The target is a WXG100 family type VII secretion target from Streptomyces.

Target sequence: MSRETDCREDLRKLKKYADELELAVDNVQHLCGEDTWKGPKSERFRSEFAKHKKEIKNALTDARAAMAAALKRVEQEEADKKKTASGS

Starting antibody Fv, with heavy (HC) and light (LC) chains each numbered sequentially: VH: QVQLQESGPGLVKPSQTLSLSCTVSGGSVSSVNYLWSWIRQYPGKGLEWIGYILGGIFTIYNPSLKSRITISQHTSENQFSLKLNSVTVADTAVYYCARYPVRPGDGRRGLIWGQGTMVTVSS VL: QSVLTQPPSASGSPGQSVTISCTGTSSDIRYNDDISWYQHHPGKAPKLIISEVSKRPSGVPDRFSGSKSGNTASLTVSGLQAEDEAEYYCSSGEGRPNEVFGGGTKLTVL

All structures and outcomes here are computed rather than measured, with each effect judged by comparing predicted interfaces.

## Trial 1: HC 57 and 58

The HC swaps are I to R at position 57 and F to N at position 58. The variant underperforms its parent, the starting design, in silico.

HC R57 trades packing against target L71 for a salt bridge with target E75, but sits near the target's positive R8. HC N58 hydrogen-bonds to target R64 while losing the ring's contacts with target M67 and A68. The new polar bonds probably fail to repay the lost packing.

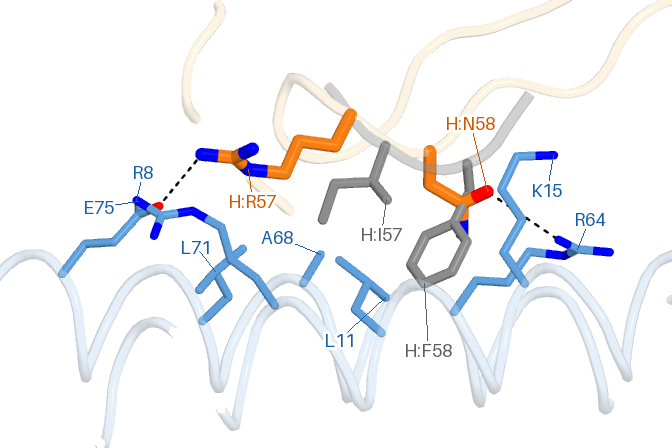
HC I to R at position 57 and F to N at 58 near target R8, R64 and E75, with old side chains gray, new ones orange and target residues blue. These views use one predicted model apiece and draw its polar contacts as dashes; the description keeps to bonds found in a majority of the models.

## Trial 2: Hydrophobic side chains

This trial combines HC V to I at position 32 and F to M at 58 with LC Y to L at 31 and N to W at 98. In silico, it underperforms the parent.

HC I32 preserves the valine's contacts, LC L31 spreads across target R46, S47 and A50, and LC W98 reaches target E22. However, HC M58 gives up target A68, and contacts with target T61, A65 and K54 disappear elsewhere. These scattered losses may outweigh the gains, which include new salt bridges.

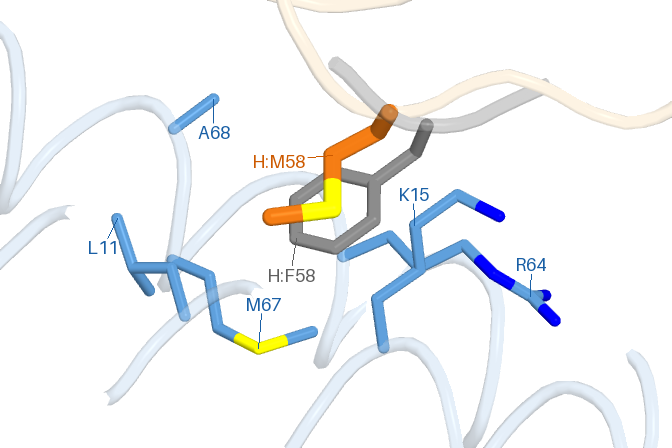
HC F to M at position 58, beside target K15, R64, M67 and A68.

## Trial 3: HC 57 and LC 93

HC I to V at position 57 accompanies LC G to S at position 93. The pair outperforms the parent in silico and is carried forward.

The shorter HC V57 rests against target L11 instead of L71, while LC S93, like the glycine, only grazes target K54. HC F58 loses target A68, but HC R103 gains a salt bridge with target D62, and LC R30 and Y31 both bond to target E43. A subtle resettling may explain the benefit, though neither swap is tested alone.

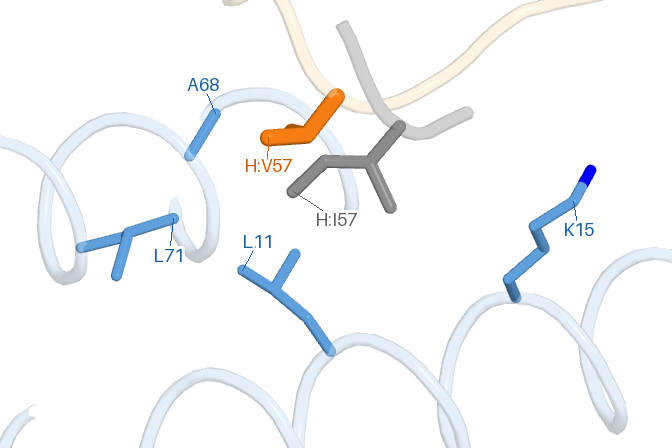
HC I to V at position 57, near target L11 and L71.

## Trial 4: HC 32 and the LC loops

The swaps are HC V to M at position 32 and LC R to G at 30, D to N at 34 and G to Y at 95. Together they underperform the parent in silico by a wide margin.

No reliable pose emerges, so the new contacts are unknown. Glycine cannot reproduce the salt bridges from LC R30 to target E34 and E43, and LC Y95 might crowd target K54 and N58.

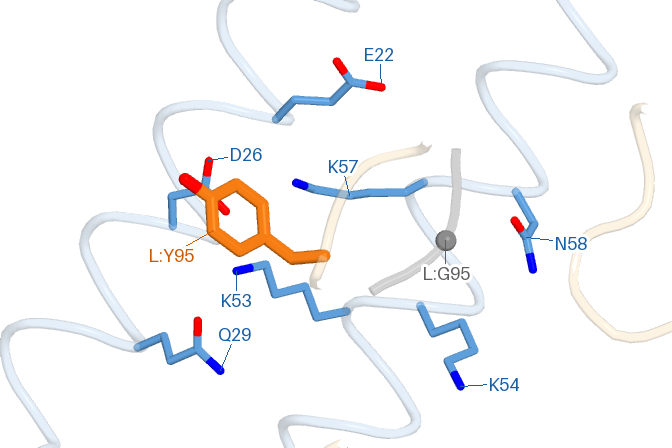
LC G to Y at position 95, overlaid on the parent's pose near target K54, K57 and N58.

## Trial 5: HC 35 and LC 98

Here HC L to F at position 35 joins LC N to T at position 98. The variant roughly matches the parent in silico and is not kept.

HC F35 lies against target T61 just as leucine does, and neither residue at LC 98 steadily touches the target. Elsewhere, gains at target A68 and T61 appear to balance losses at A65 and D62.

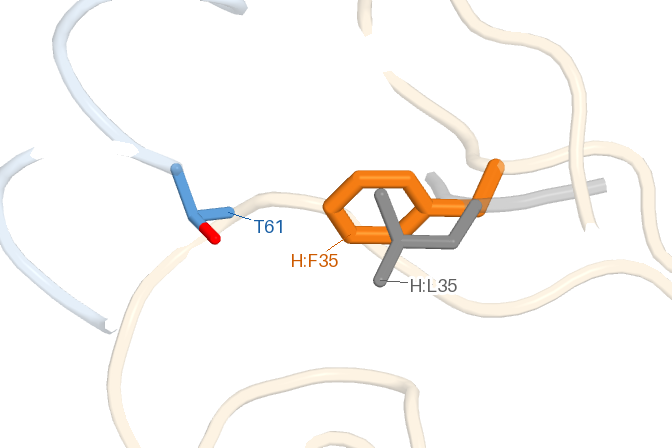
HC L to F at position 35, beside target T61.

## Trial 6: The HC loops and LC 31

The HC receives S to A at position 30, V to I at 57 and R to W at 103, and the LC receives Y to Q at 31. This design greatly underperforms the parent in silico.

HC A30 gains a backbone hydrogen bond to target K72, but HC I57 only brushes target L11. HC W103 exchanges the salt bridge to target D62 for packing against A65. LC Q31 hydrogen-bonds to target S47, lacking tyrosine's packing and its bond to target E43. LC salt bridges to target E43 and K53 also vanish, suggesting that this side of the interface loosens.

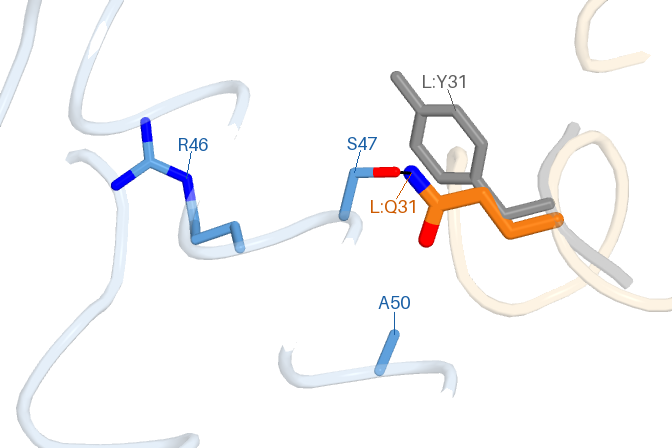
LC Y to Q at position 31 near target R46, S47 and A50, with the parent overlaid on the new pose.

## Trial 7: Across the HC

All swaps fall in the HC: V to Y at position 32, L to S at 35, I to K at 60 and R to K at 103. The result underperforms the parent in silico.

HC K60 finds a salt bridge with target E22, while HC K103 fails to maintain the one with target D62. HC Y32 loses target A68, the small HC S35 leaves target T61, and HC V102 leaves target A65. Thinner packing along this helix is a plausible cause.

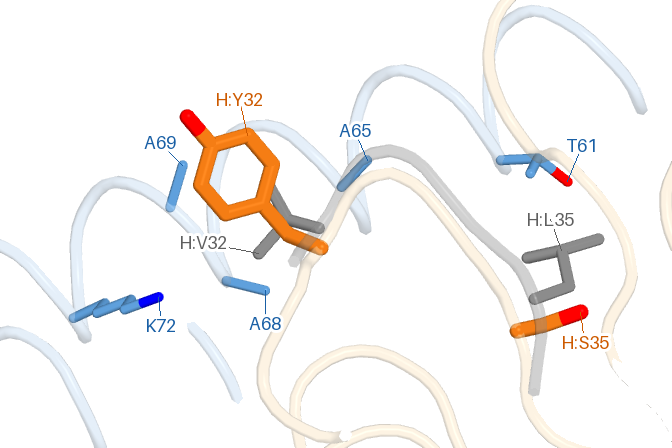
HC V to Y at position 32 and L to S at 35, near target T61, A68 and A69.

## Trial 8: HC 58 and 102

This trial pairs HC F to S at position 58 with HC V to Q at position 102. It underperforms the parent in silico.

HC Q102 retains target A65, adds packing against T61 and hydrogen-bonds to D62. HC S58, however, is too small to cover target L11, K15 and R64 as phenylalanine does. Losing the ring is the likelier cost.

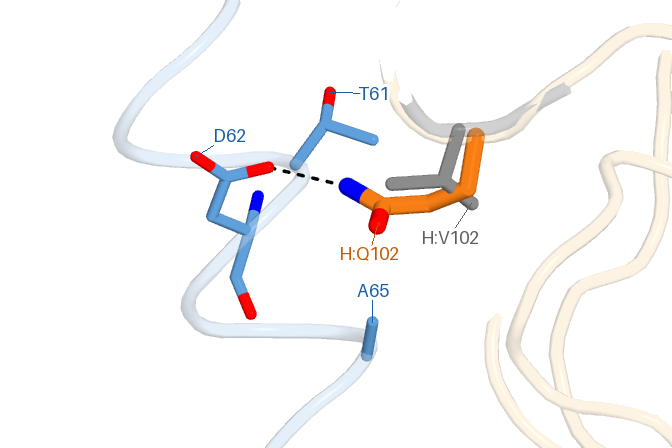
HC V to Q at position 102, beside target T61, D62 and A65.

## Trial 9: HC 52 and the LC loops

HC Y to F at position 52 comes with LC R to K at 30, Y to G at 31 and G to L at 95. In silico, the combination severely underperforms the parent.

The variant cannot be placed on the target with confidence. One possible reason is that LC G31 lacks the ring that covers target R46 and S47 and the hydroxyl that can bond to E43.

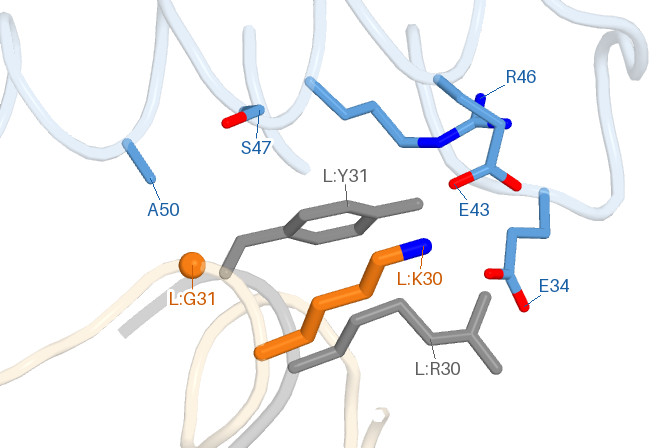
LC R to K at position 30 and Y to G at 31, overlaid on the parent's pose near target E34, E43 and R46.

## Trial 10: HC 32, 102, 103 and LC 31

The swaps are HC V to Y at position 32, V to M at 102 and R to H at 103, plus LC Y to T at 31. They underperform the parent in silico.

The larger HC Y32 and M102 extend their packing along the target helix, and HC H103 replaces the salt bridge to target D62 with a hydrogen bond. LC T31 keeps target S47 but loses E43 and R46. Extra HC packing apparently does not compensate.

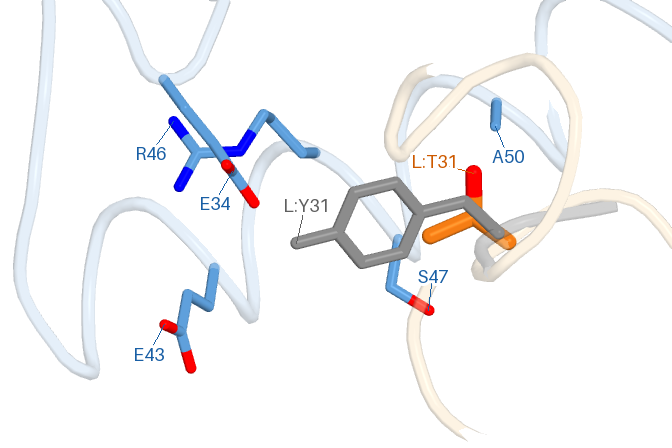
LC Y to T at position 31, near target E43, R46 and S47.

## Trial 11: HC 35, 60, 103 and 108

The HC takes L to F at position 35, I to D at 60, R to S at 103 and R to Q at 108. This variant outperforms the parent in silico and replaces it.

HC F35 stays against target T61. The other new residues make no steady target contact, and the salt bridge from HC 103 to target D62 is gone. The gains lie elsewhere: HC V32 reaches target A65, LC D34 forms a salt bridge with target K54, and LC E94 packs against target K57. A less positive binder may suit this lysine-rich surface, but no single swap can take the credit.

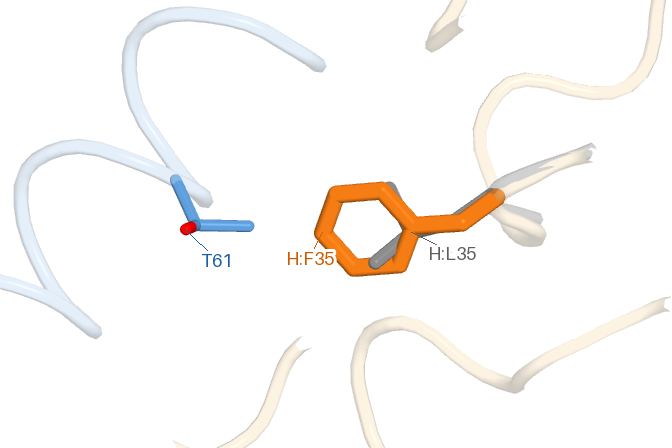
HC L to F at position 35, with target T61.

## Trial 12: HC 35, 57 and LC 31, 34

HC F to Y at position 35 and V to I at 57 join LC Y to T at 31 and D to G at 34. The design underperforms the new parent heavily in silico.

Its pose is too uncertain to interpret. The swaps remove the LC D34 charge that pairs with target K54 and the LC Y31 ring, and either loss could matter.

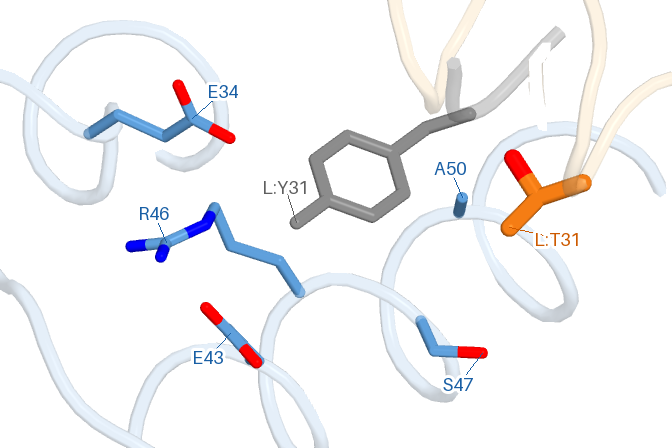
LC Y to T at position 31, with target E43, R46, S47 and A50.

## Trial 13: LC 31 and 32

Neighbouring LC residues change, Y to H at position 31 and N to E at position 32. In silico, the pair greatly underperforms the parent.

LC E32 turns a hydrogen bond with target K54 into a salt bridge. Yet LC H31 makes no lasting contact, and LC R30 loses target E43. The added charge pair seems insufficient when the adjoining part of the loop disengages.

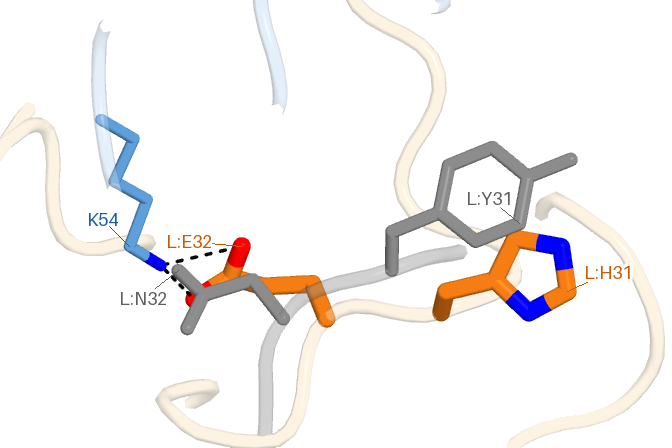
LC Y to H at position 31 and N to E at 32 near target K54, with the parent overlaid on the new pose.

## Trial 14: LC charges

The LC swaps are R to G at position 30, Y to D at 31, N to D at 32 and R to H at 96. The variant underperforms the parent in silico by a large margin.

The pose shifts, and LC positions 30 to 32 all lose steady contact. LC H96 hydrogen-bonds to target D62 but lacks arginine's salt bridge with target E22. Added negative charge probably fits poorly in a loop that faces target E34 and E43.

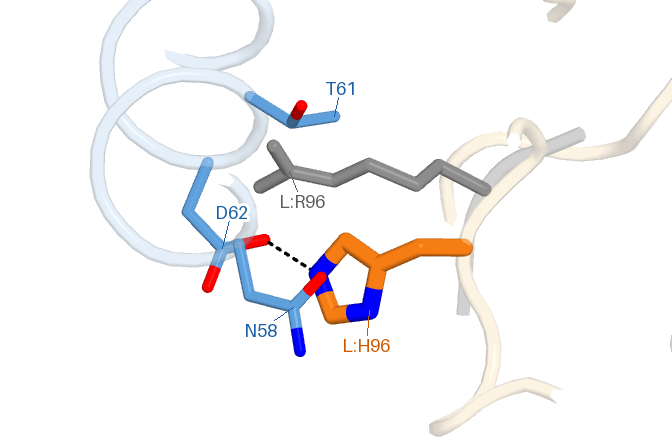
LC R to H at position 96 near target N58, T61 and D62, with the parent overlaid on the new pose.

## Trial 15: HC 30, 58, 103 and LC 31

This trial makes HC S to F at position 30, F to R at 58 and S to R at 103, with LC Y to H at 31. It severely underperforms the parent in silico.

No dependable pose is found. Judging from the parent, HC R58 would put positive charge beside target K15 and R64, where repulsion could replace aromatic packing.

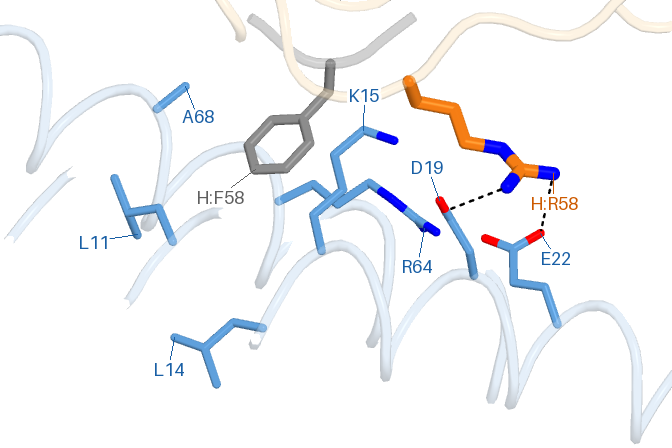
HC F to R at position 58, near target L11, K15 and R64.

## Trial 16: HC 32, 57 and LC 31, 94

HC V to M at positions 32 and 57 accompanies LC Y to R at 31 and E to D at 94. The set greatly underperforms the parent in silico.

HC M32 reaches target K72, while HC M57 moves from target L11 to A68. LC R31 still packs, but loses the bond to target E43 and approaches the like-charged target R46. The shorter LC D94 keeps its salt bridge to target K57 but not K53. Repulsion and lost contacts may both contribute.

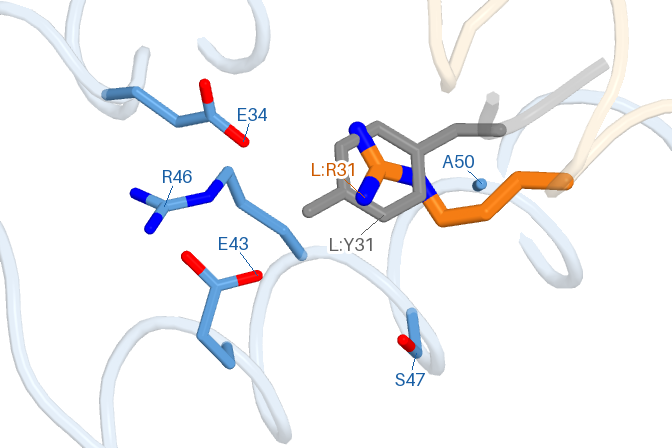
LC Y to R at position 31, near target E43, R46 and S47.

## Trial 17: LC 31 and 94

The LC swaps are Y to H at position 31 and E to F at position 94. In silico, the variant underperforms the parent.

This time LC H31 preserves tyrosine's contacts with target E43, R46 and S47. LC F94 forfeits the salt bridges to target K53 and K57, and LC N32 loses its bond to target K54. Poorer pairing with these lysines is the likelier explanation.

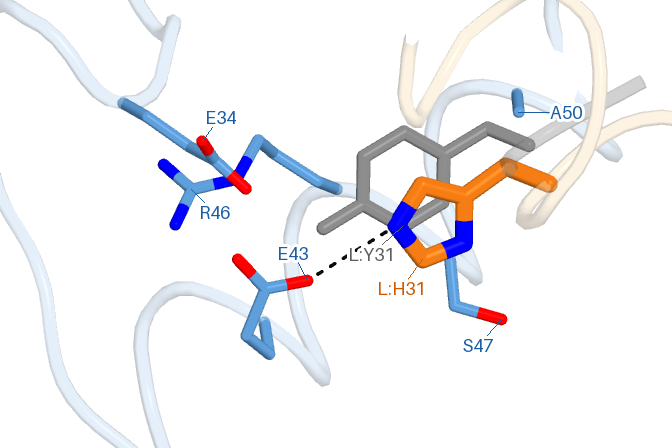
LC Y to H at position 31, beside target E43, R46 and S47.

## What the predictions favor

The best design comes from trial 11 and far outperforms the start in silico. It carries HC L to F at position 35, I to V at 57, I to D at 60, R to S at 103 and R to Q at 108, plus LC G to S at 93.

Its sequence: VH: QVQLQESGPGLVKPSQTLSLSCTVSGGSVSSVNYFWSWIRQYPGKGLEWIGYILGGVFTDYNPSLKSRITISQHTSENQFSLKLNSVTVADTAVYYCARYPVSPGDGQRGLIWGQGTMVTVSS VL: QSVLTQPPSASGSPGQSVTISCTGTSSDIRYNDDISWYQHHPGKAPKLIISEVSKRPSGVPDRFSGSKSGNTASLTVSGLQAEDEAEYYCSSSEGRPNEVFGGGTKLTVL

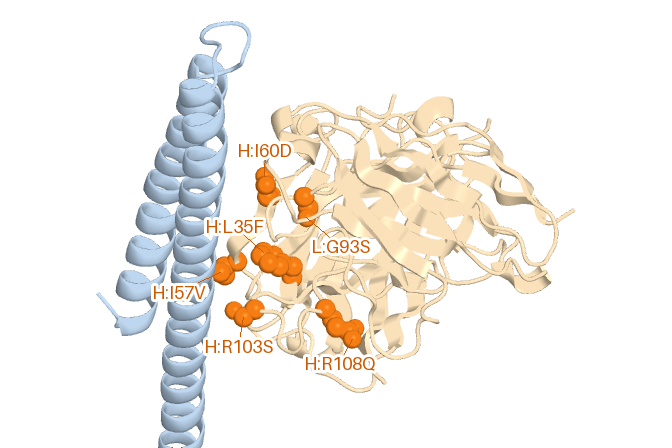
The whole complex, with the target pale blue, the binder pale orange and side chains that differ from the start as orange spheres.

Because swaps come in groups, preferences at single positions remain inferences. On the HC, the predictions favor hydrophobic packing: compact valines at 32 and 57 against target A65, A68, A69 and L11, leucine or phenylalanine at 35 against target T61, and phenylalanine at 58 across target L11, K15, R64 and A68.

On the LC, they favor locally matched charges and hydrogen bonds. LC R30 pairs with target E34 and E43, LC R96 with target E22, LC N32 and D34 with target K54, and LC E94 with target K53 and K57. LC Y31 combines packing with a bond to target E43, and every variant that replaces it underperforms in silico.

The predictions disfavor losing the rings at HC 58 and LC 31, enlarging HC 32 or 57, removing the LC's paired charges, and placing positive side chains beside target R8, R46 or R64.